The target is a Tlde1 domain-containing protein from Pseudomonadota. Its site combines several strands and loops with a helical stretch near the C-terminus, and the binder is a helical miniprotein of 87 residues.

Target sequence: MAEIFFYIREGWLVVKHNKKTRKIRATSGRPPSMNDPRKTSLKNEGPIPVGTYLIKPSELSDPSSFYDVLRRLHGDWGDWRVSLRPLPSTDTLGRSGFFIHGGGTLGSAGCIDIGGGVSGNADTNYLKKIIKNSKSNIQLNVIESMNILWDALPDHLQNKQNRYA

Starting binder: MKKLTKEERKERLNKIVEKYEKGEKVTNDDVNYMLGMAYAFALSPSKEDKKAAKRYVKIMKEQPENFKVAKLLYPDIAKRLLREVKK

This is the structural model for those sequences.
Amino acid sequence: MAEIFFYIREGWLVVKHNKKTRKIRATSGRPPSMNDPRKTSLKNEGPIPVGTYLIKPSELSDPSSFYDVLRRLHGDWGDWRVSLRPLPSTDTLGRSGFFIHGGGTLGSAGCIDIGGGVSGNADTNYLKKIIKNSKSNIQLNVIESMNILWDALPDHLQNKQNRYA
Amino acid sequence: MKKLTKEERKERLNKIVEKYEKGEKVTNDDVNYMLGMAYAFALSPSKEDKKAAKRYVKIMKEQPENFKVAKLLYPDIAKRLLREVKK
């Protein structure tokens, strides 16, 4: 059973599977709103809204020829993709059409992009394999930030990379 | 984002410890917060604070799945913390 956490501000996708944990660099949203959790309400620009989503393994799309065509037409550089289906409890802020993309270098609005270009890399192939082989739906939790740790630290122990707002 | 006072930081940590002691679920956020507090305590010149850091490391090790996530997100902080508590 796999479980996934995406931390918008820090740009980390954390995958827990078979007692292993892997951290993958990821983006959501278009510049200038990329990885800014304050911008999730901006249709066609902002990061994926905070909440819980389901991945249905049967909906994984992995067509290299399909991505080649889409890349040329839309500038989407993903290797593979799958829908992120919000749970009823997730406030989508009136937005729809959420995906996680393998291979992309820039986030599109409402998507999580995990890099690797059109051919992918070790991280994108790892996640693709987990999704493809899963016998059950996978839960993906979108979280604003890891700023909880920085709330614990006095000023002299903080660094700029880890704060938002 | 509002900055917590020293007292507010300790009170938030105490609530997490109470959850742990009652056997209530300690969340990923709780462990990430505890990592930050333990790190700050481990770097304090106070012997009492260093002892507290050791206690919180023991608690986080009992939350192994969440502690693995925290160490991956903040590897330099976790590495420094674990080194300091061995002294």

All structures here are modeled, so every effect on binding is a prediction, not a measurement. The starting binder serves as the first running best. It has no reliable placement on the target, so its residues have no contacts to assign.

Design 1 is A40V/V69I/L73P, changing binder Ala40 in helix 2 and Val69 and Leu73 in helix 4. Predicted binding is reduced, and the placement remains uncertain. Proline tends to disrupt helices, but no contacts are available to explain the result.

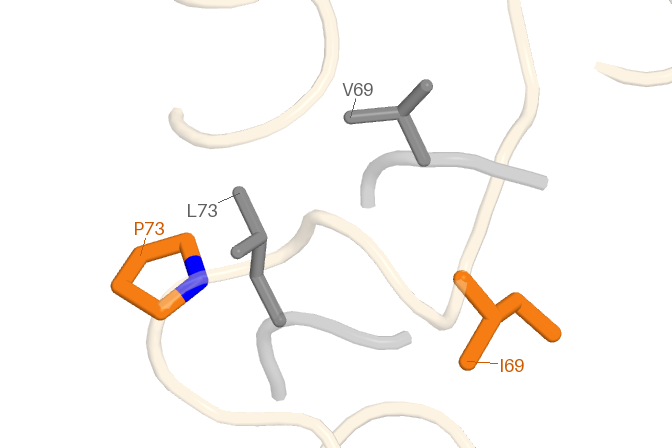
L73P and V69I, with old side chains gray and new ones orange; target residues, blue in the close-ups, are too distant to appear here. These views use one predicted model apiece and draw its polar contacts as dashes; the text goes by what most predictions agree on, which may be fewer bonds.

Design 2, L72Q/L73N, gives two neighboring leucines in helix 4 polar amide side chains. It is a poorer predicted binder than the start and also lacks a defined position. Losing hydrophobic surface may contribute.

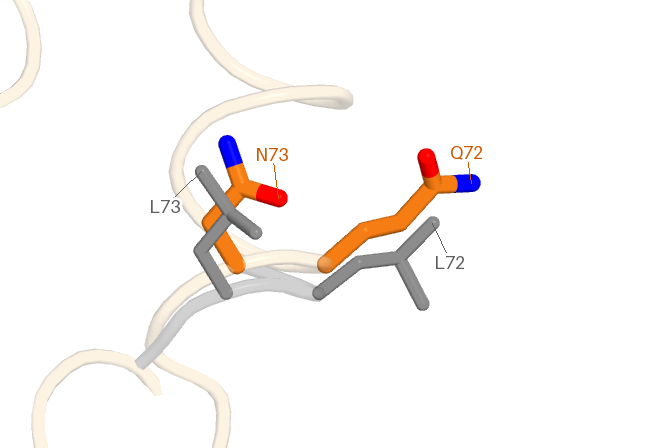
L73N and L72Q, with no target residue near enough to draw.

Design 3, L72S/Y74F, shortens binder Leu72 and removes the hydroxyl from Tyr74 in the following loop. Predicted binding is reduced. With no dependable model of the complex, the cause is unclear.

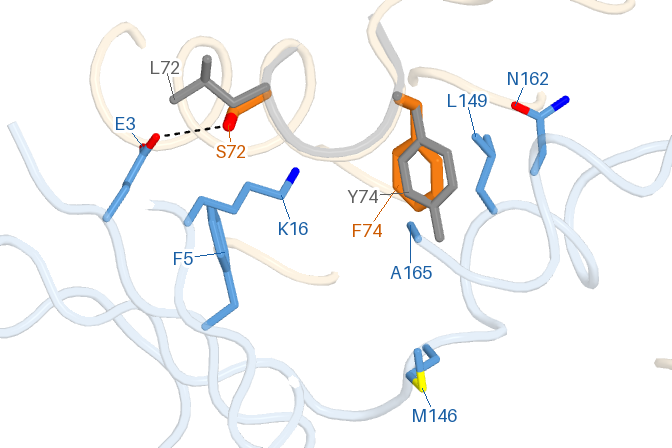
Y74F and L72S, shown with target residues including Glu3, Phe5, Met146 and Leu149.

Design 4, N32R/L72I/Y74E, puts charges at binder Asn32 in helix 2 and at Tyr74, and swaps Leu72 for its isomer. The result is a poorer predicted binder, still without a settled placement that could explain why.

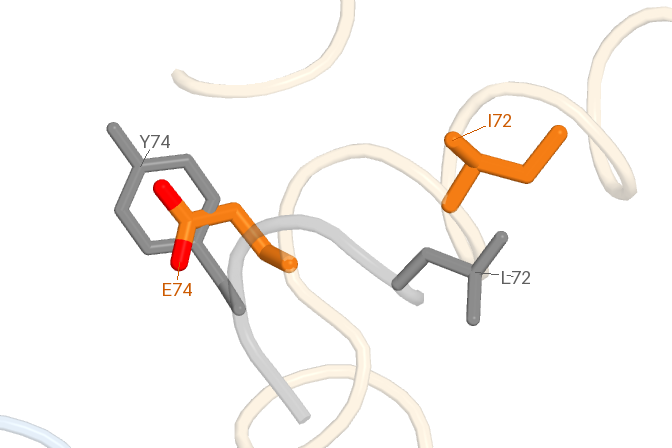
Y74E and L72I, with no target residue in drawing range.

Design 5, L4I/N32D/L43I, changes leucines in the binder's N-terminal loop and helix 2 to isoleucine and makes position 32 acidic. Predicted binding is reduced, and there is no trustworthy interface to interpret.

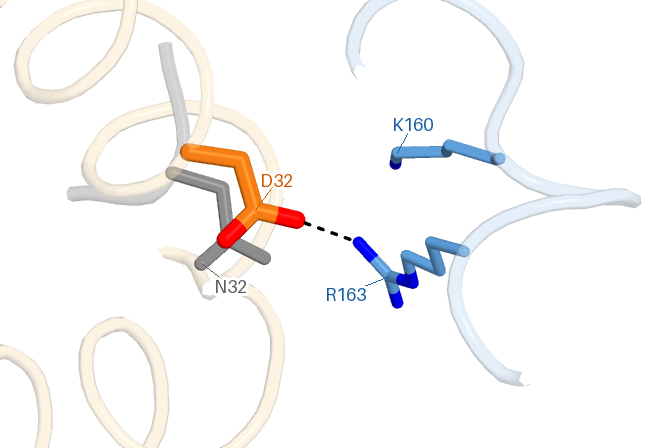
N32D, shown with target Lys160 and Arg163.

Design 6, D29S/K68R, replaces binder Asp29 in helix 2 and Lys68 in helix 4, neither of which has an assignable partner. Predicted binding is greatly improved, and this becomes the running best, now with a defined interface. Ser29 hydrogen-bonds to the backbone of target Glu144, while Arg68 forms a salt bridge with target Glu3. Serine probably suits a spot beside an acidic residue better than aspartate does, and arginine offers a broad charged group for pairing. Either change, or both, could be responsible.

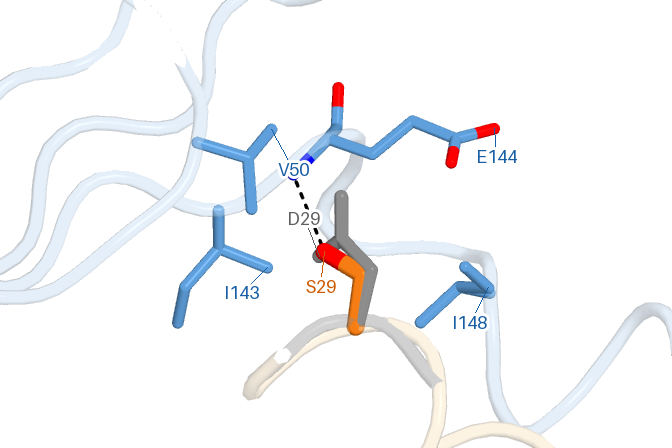
D29S, shown with target Val50, Ile143, Glu144 and Ile148.

Design 7 is E65Q/R68A/V69I, all in helix 4. Binder Glu65 sits near the like-charged target Glu3 and hydrogen-bonds to target Gln139, Arg68 pairs with that same Glu3, and Val69 rests on target Phe5. This is a much poorer predicted binder. Gln65 lies against Glu3 and Ile69 stays on Phe5, but Ala68 has no steady partner. The binder shifts: its Arg12 trades target Ile148 for a salt bridge with Asp151, and its Lys25 leaves target Pro88 and Ser89. Losing the Arg68 salt bridge plausibly outweighs any relief of repulsion.

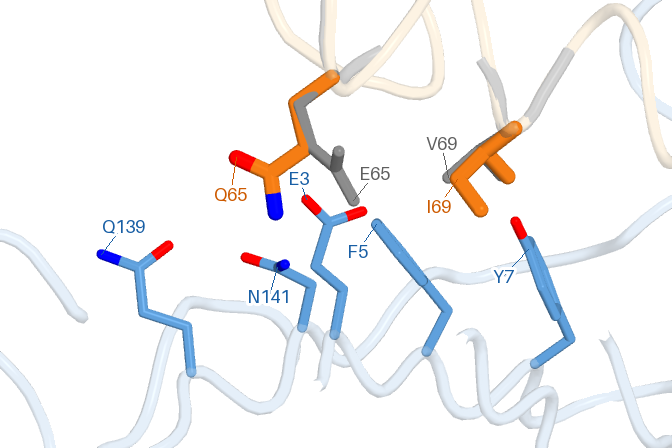
V69I and E65Q, shown with target Glu3, Phe5, Tyr7, Gln139 and Asn141.

Design 8 is Y33F/M37R, in helix 2. Binder Tyr33 lies against target Ile148 and Ala152, and Met37 also touches Ala152. Predicted binding is improved, so both changes join the running best. Phe33 keeps the same partners, and Arg37 adds a hydrogen bond to the Ala152 backbone while retaining the packing. Elsewhere, binder Asn28 gains target Ile143 and Tyr39 gains Leu157, though Arg12 leaves Ile148. The new hydrogen bond may help, as may removing a hydroxyl near a nonpolar patch.

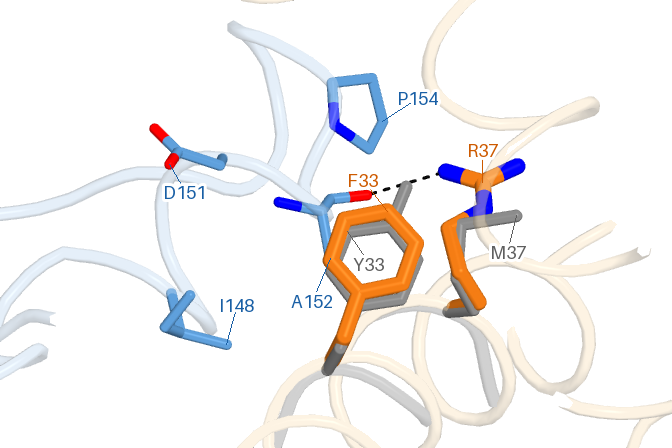
Y33F and M37R, shown with target Ile148, Asp151, Ala152 and Pro154.

Design 9 is R9E/R12Y/Y39D. In binder helix 1, Arg9 touches target Ala152 and Arg12 forms a salt bridge with target Glu144, while Tyr39 covers target Leu157. Predicted binding is sharply reduced, and the placement becomes unreliable. Removing positive charges and adding negative ones probably suits this acid-bearing surface badly, and aspartate is a poor partner for leucine.

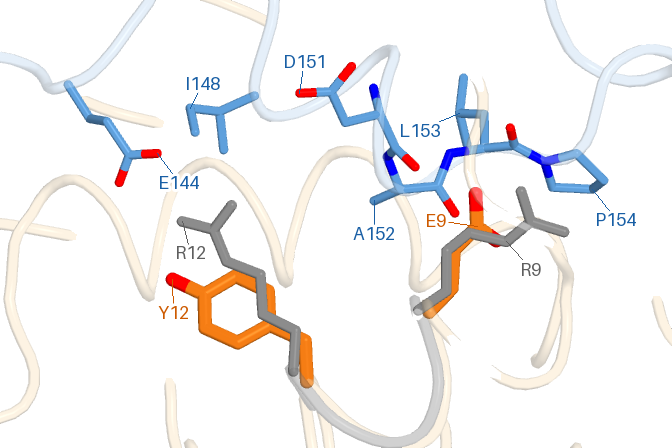
R9E and R12Y, overlaid on the earlier complex with target Glu144, Ile148, Asp151 and Ala152.

Design 10, K3L/R12N, replaces binder Lys3, which lies along target Asp155 and pairs with its charge, and Arg12, the partner of target Glu144. It is a far poorer predicted binder. Leu3 only grazes target Gln158 and Arg163, and Asn12 makes no lasting contact. Binder Lys25 and Asn28 also lose their hydrogen bonds to the target backbone. New contacts from binder Arg9, Arg68 and Leu73 apparently cannot compensate, which suggests the salt bridges help seat the binder.

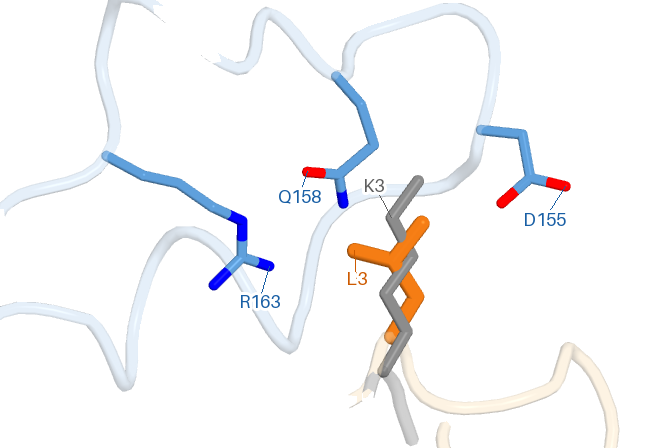
K3L, shown with target Asp155, Gln158 and Arg163.

Design 11 is Y39F/A40N, where binder Tyr39 meets target Leu157 and Ala40 sits against target Pro154. Predicted binding is greatly reduced, leaving no clear placement. A larger, polar asparagine may fit badly against the proline, although the missing tyrosine hydroxyl could also matter.

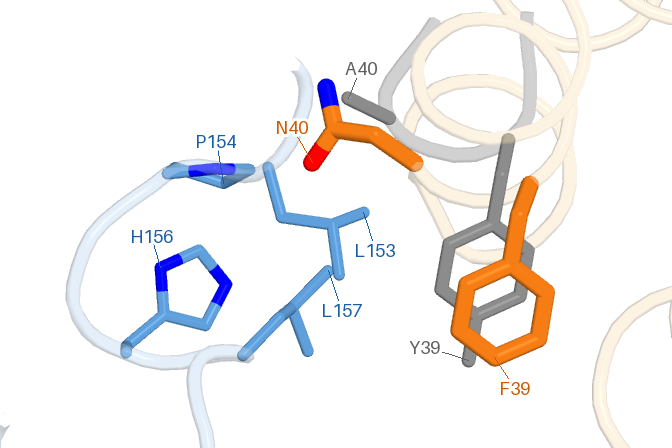
A40N and Y39F, shown with target Leu153, Pro154, His156 and Leu157.

Design 12, R9K/L35F, changes binder Arg9, which touches target Ala152, and Leu35, which touches target Leu149. This gives a much poorer predicted binder whose position is uncertain. Lysine preserves the charge, so likelier causes are the loss of arginine's shape or crowding by the phenylalanine ring.

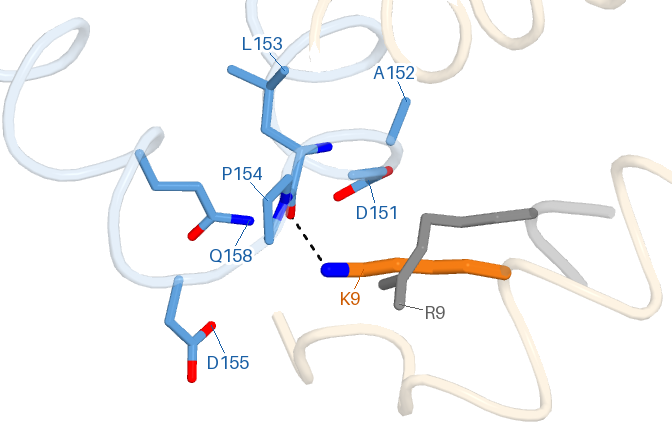
R9K, shown with target residues including Asp151, Ala152, Pro154 and Asp155.

Design 13 is R9Q/R12Q/R37L. Binder Arg9 and Arg37 both contact target Ala152, the latter through a backbone hydrogen bond as well, and Arg12 pairs with target Glu144. Predicted binding is strongly reduced, and the complex is no longer well defined. Neutral replacements cannot keep the salt bridge, and leucine's side chain cannot hydrogen-bond, so several losses probably add up.

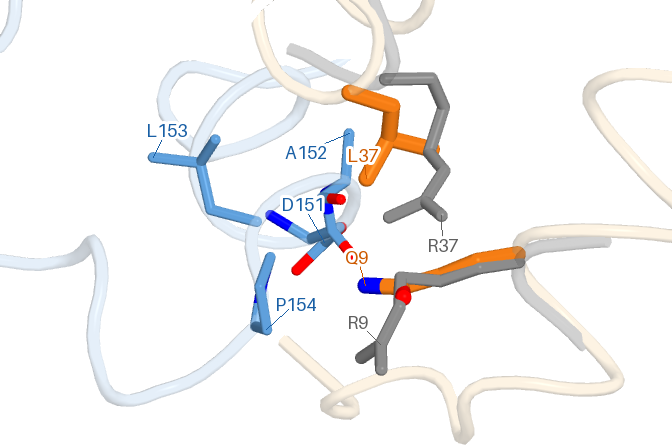
R9Q and R37L, overlaid on the earlier complex with target Asp151, Ala152, Leu153 and Pro154.

Design 14 is G36M/Y74W. Binder Gly36 lightly brushes target Leu149, Ala152 and Leu153, and Tyr74 leans on that same Leu149. The outcome is a far poorer predicted binder with no dependable placement. Both replacements add bulk, which may keep helix 2 from lying close to the target.

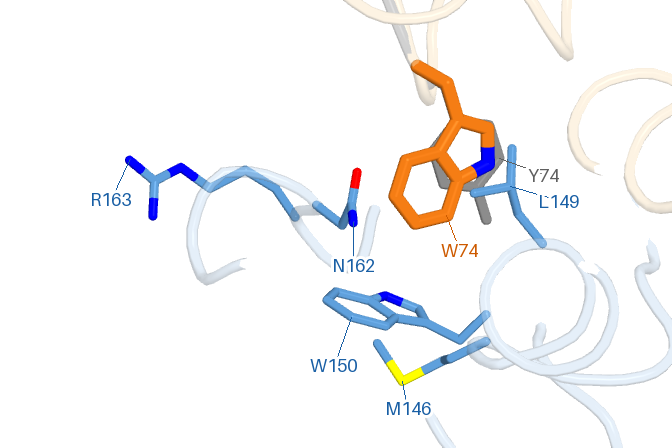
Y74W, overlaid on the earlier complex with target residues including Met146, Leu149 and Trp150.

Design 15 is N32I/Q63N/L72I. Binder Asn32 rests on target Ile148, Gln63 sits in a loop with no regular partner, and Leu72 just reaches target Glu3 and Phe5. Predicted binding is improved, making this the running best. Ile32 spans target Ile148 and Leu149, Ile72 settles on Phe5, and Asn63 remains unengaged. Binder Glu65 also gains target Leu87 and Arg68 hydrogen-bonds to Gln139, while Lys25 loses Ser89. Fuller hydrophobic packing is the likely reason, though no change is tested alone, and L72I also appears in the poorer design 4.

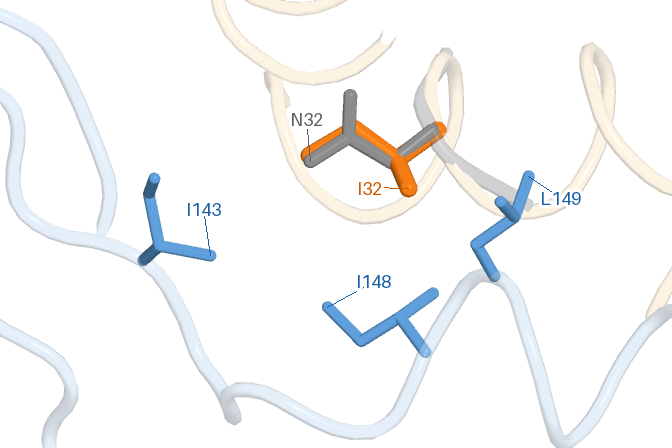
N32I, shown with target Ile143, Ile148 and Leu149.

Design 15 is the overall best. It carries D29S/N32I/Y33F/M37R/Q63N/K68R/L72I and is a far better predicted binder than the start, with a confidently modeled interface.

Final binder: MKKLTKEERKERLNKIVEKYEKGEKVTNSDVIFMLGRAYAFALSPSKEDKKAAKRYVKIMKENPENFRVAKILYPDIAKRLLREVKK

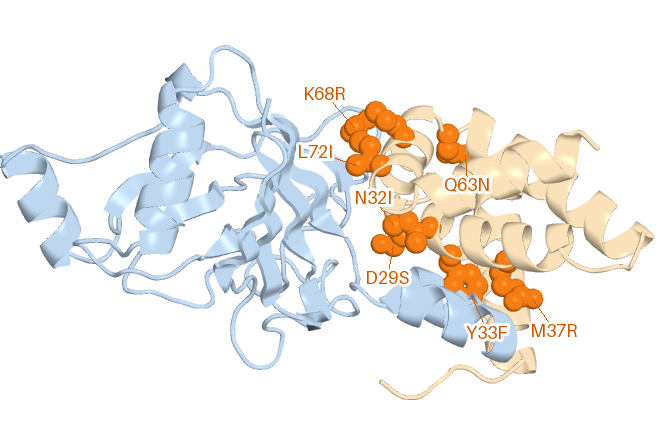
The whole final complex, with the target pale blue, the binder pale orange and side chains that differ from the start as orange spheres.

For this target, the predictions favor a hydrophobic center with charged and polar contacts around it. Target Ile148, Leu149 and Ala152 are covered by binder Ile32, Phe33, Leu35, Tyr74 and Ile77. Binder Ala40 meets target Pro154, Tyr39 and Leu43 meet Leu157, and Ile72 and Leu73 cover Phe5.

Around that center, the models favor basic side chains, with binder Lys3, Arg12 and Arg68 pairing with target Asp155, Glu144 and Glu3, respectively, and Arg9 lying beside Ala152. They also favor hydrogen bonds to the target backbone, from binder Lys25 to Pro88, Asn28 to Val142, Ser29 to Glu144 and Arg37 to Ala152.

The predictions argue against removing those basic residues, adding acids near the target's own, or enlarging binder positions 35, 36, 40 and 74. Since every design combines changes, these preferences are firmer as a pattern than at any single position.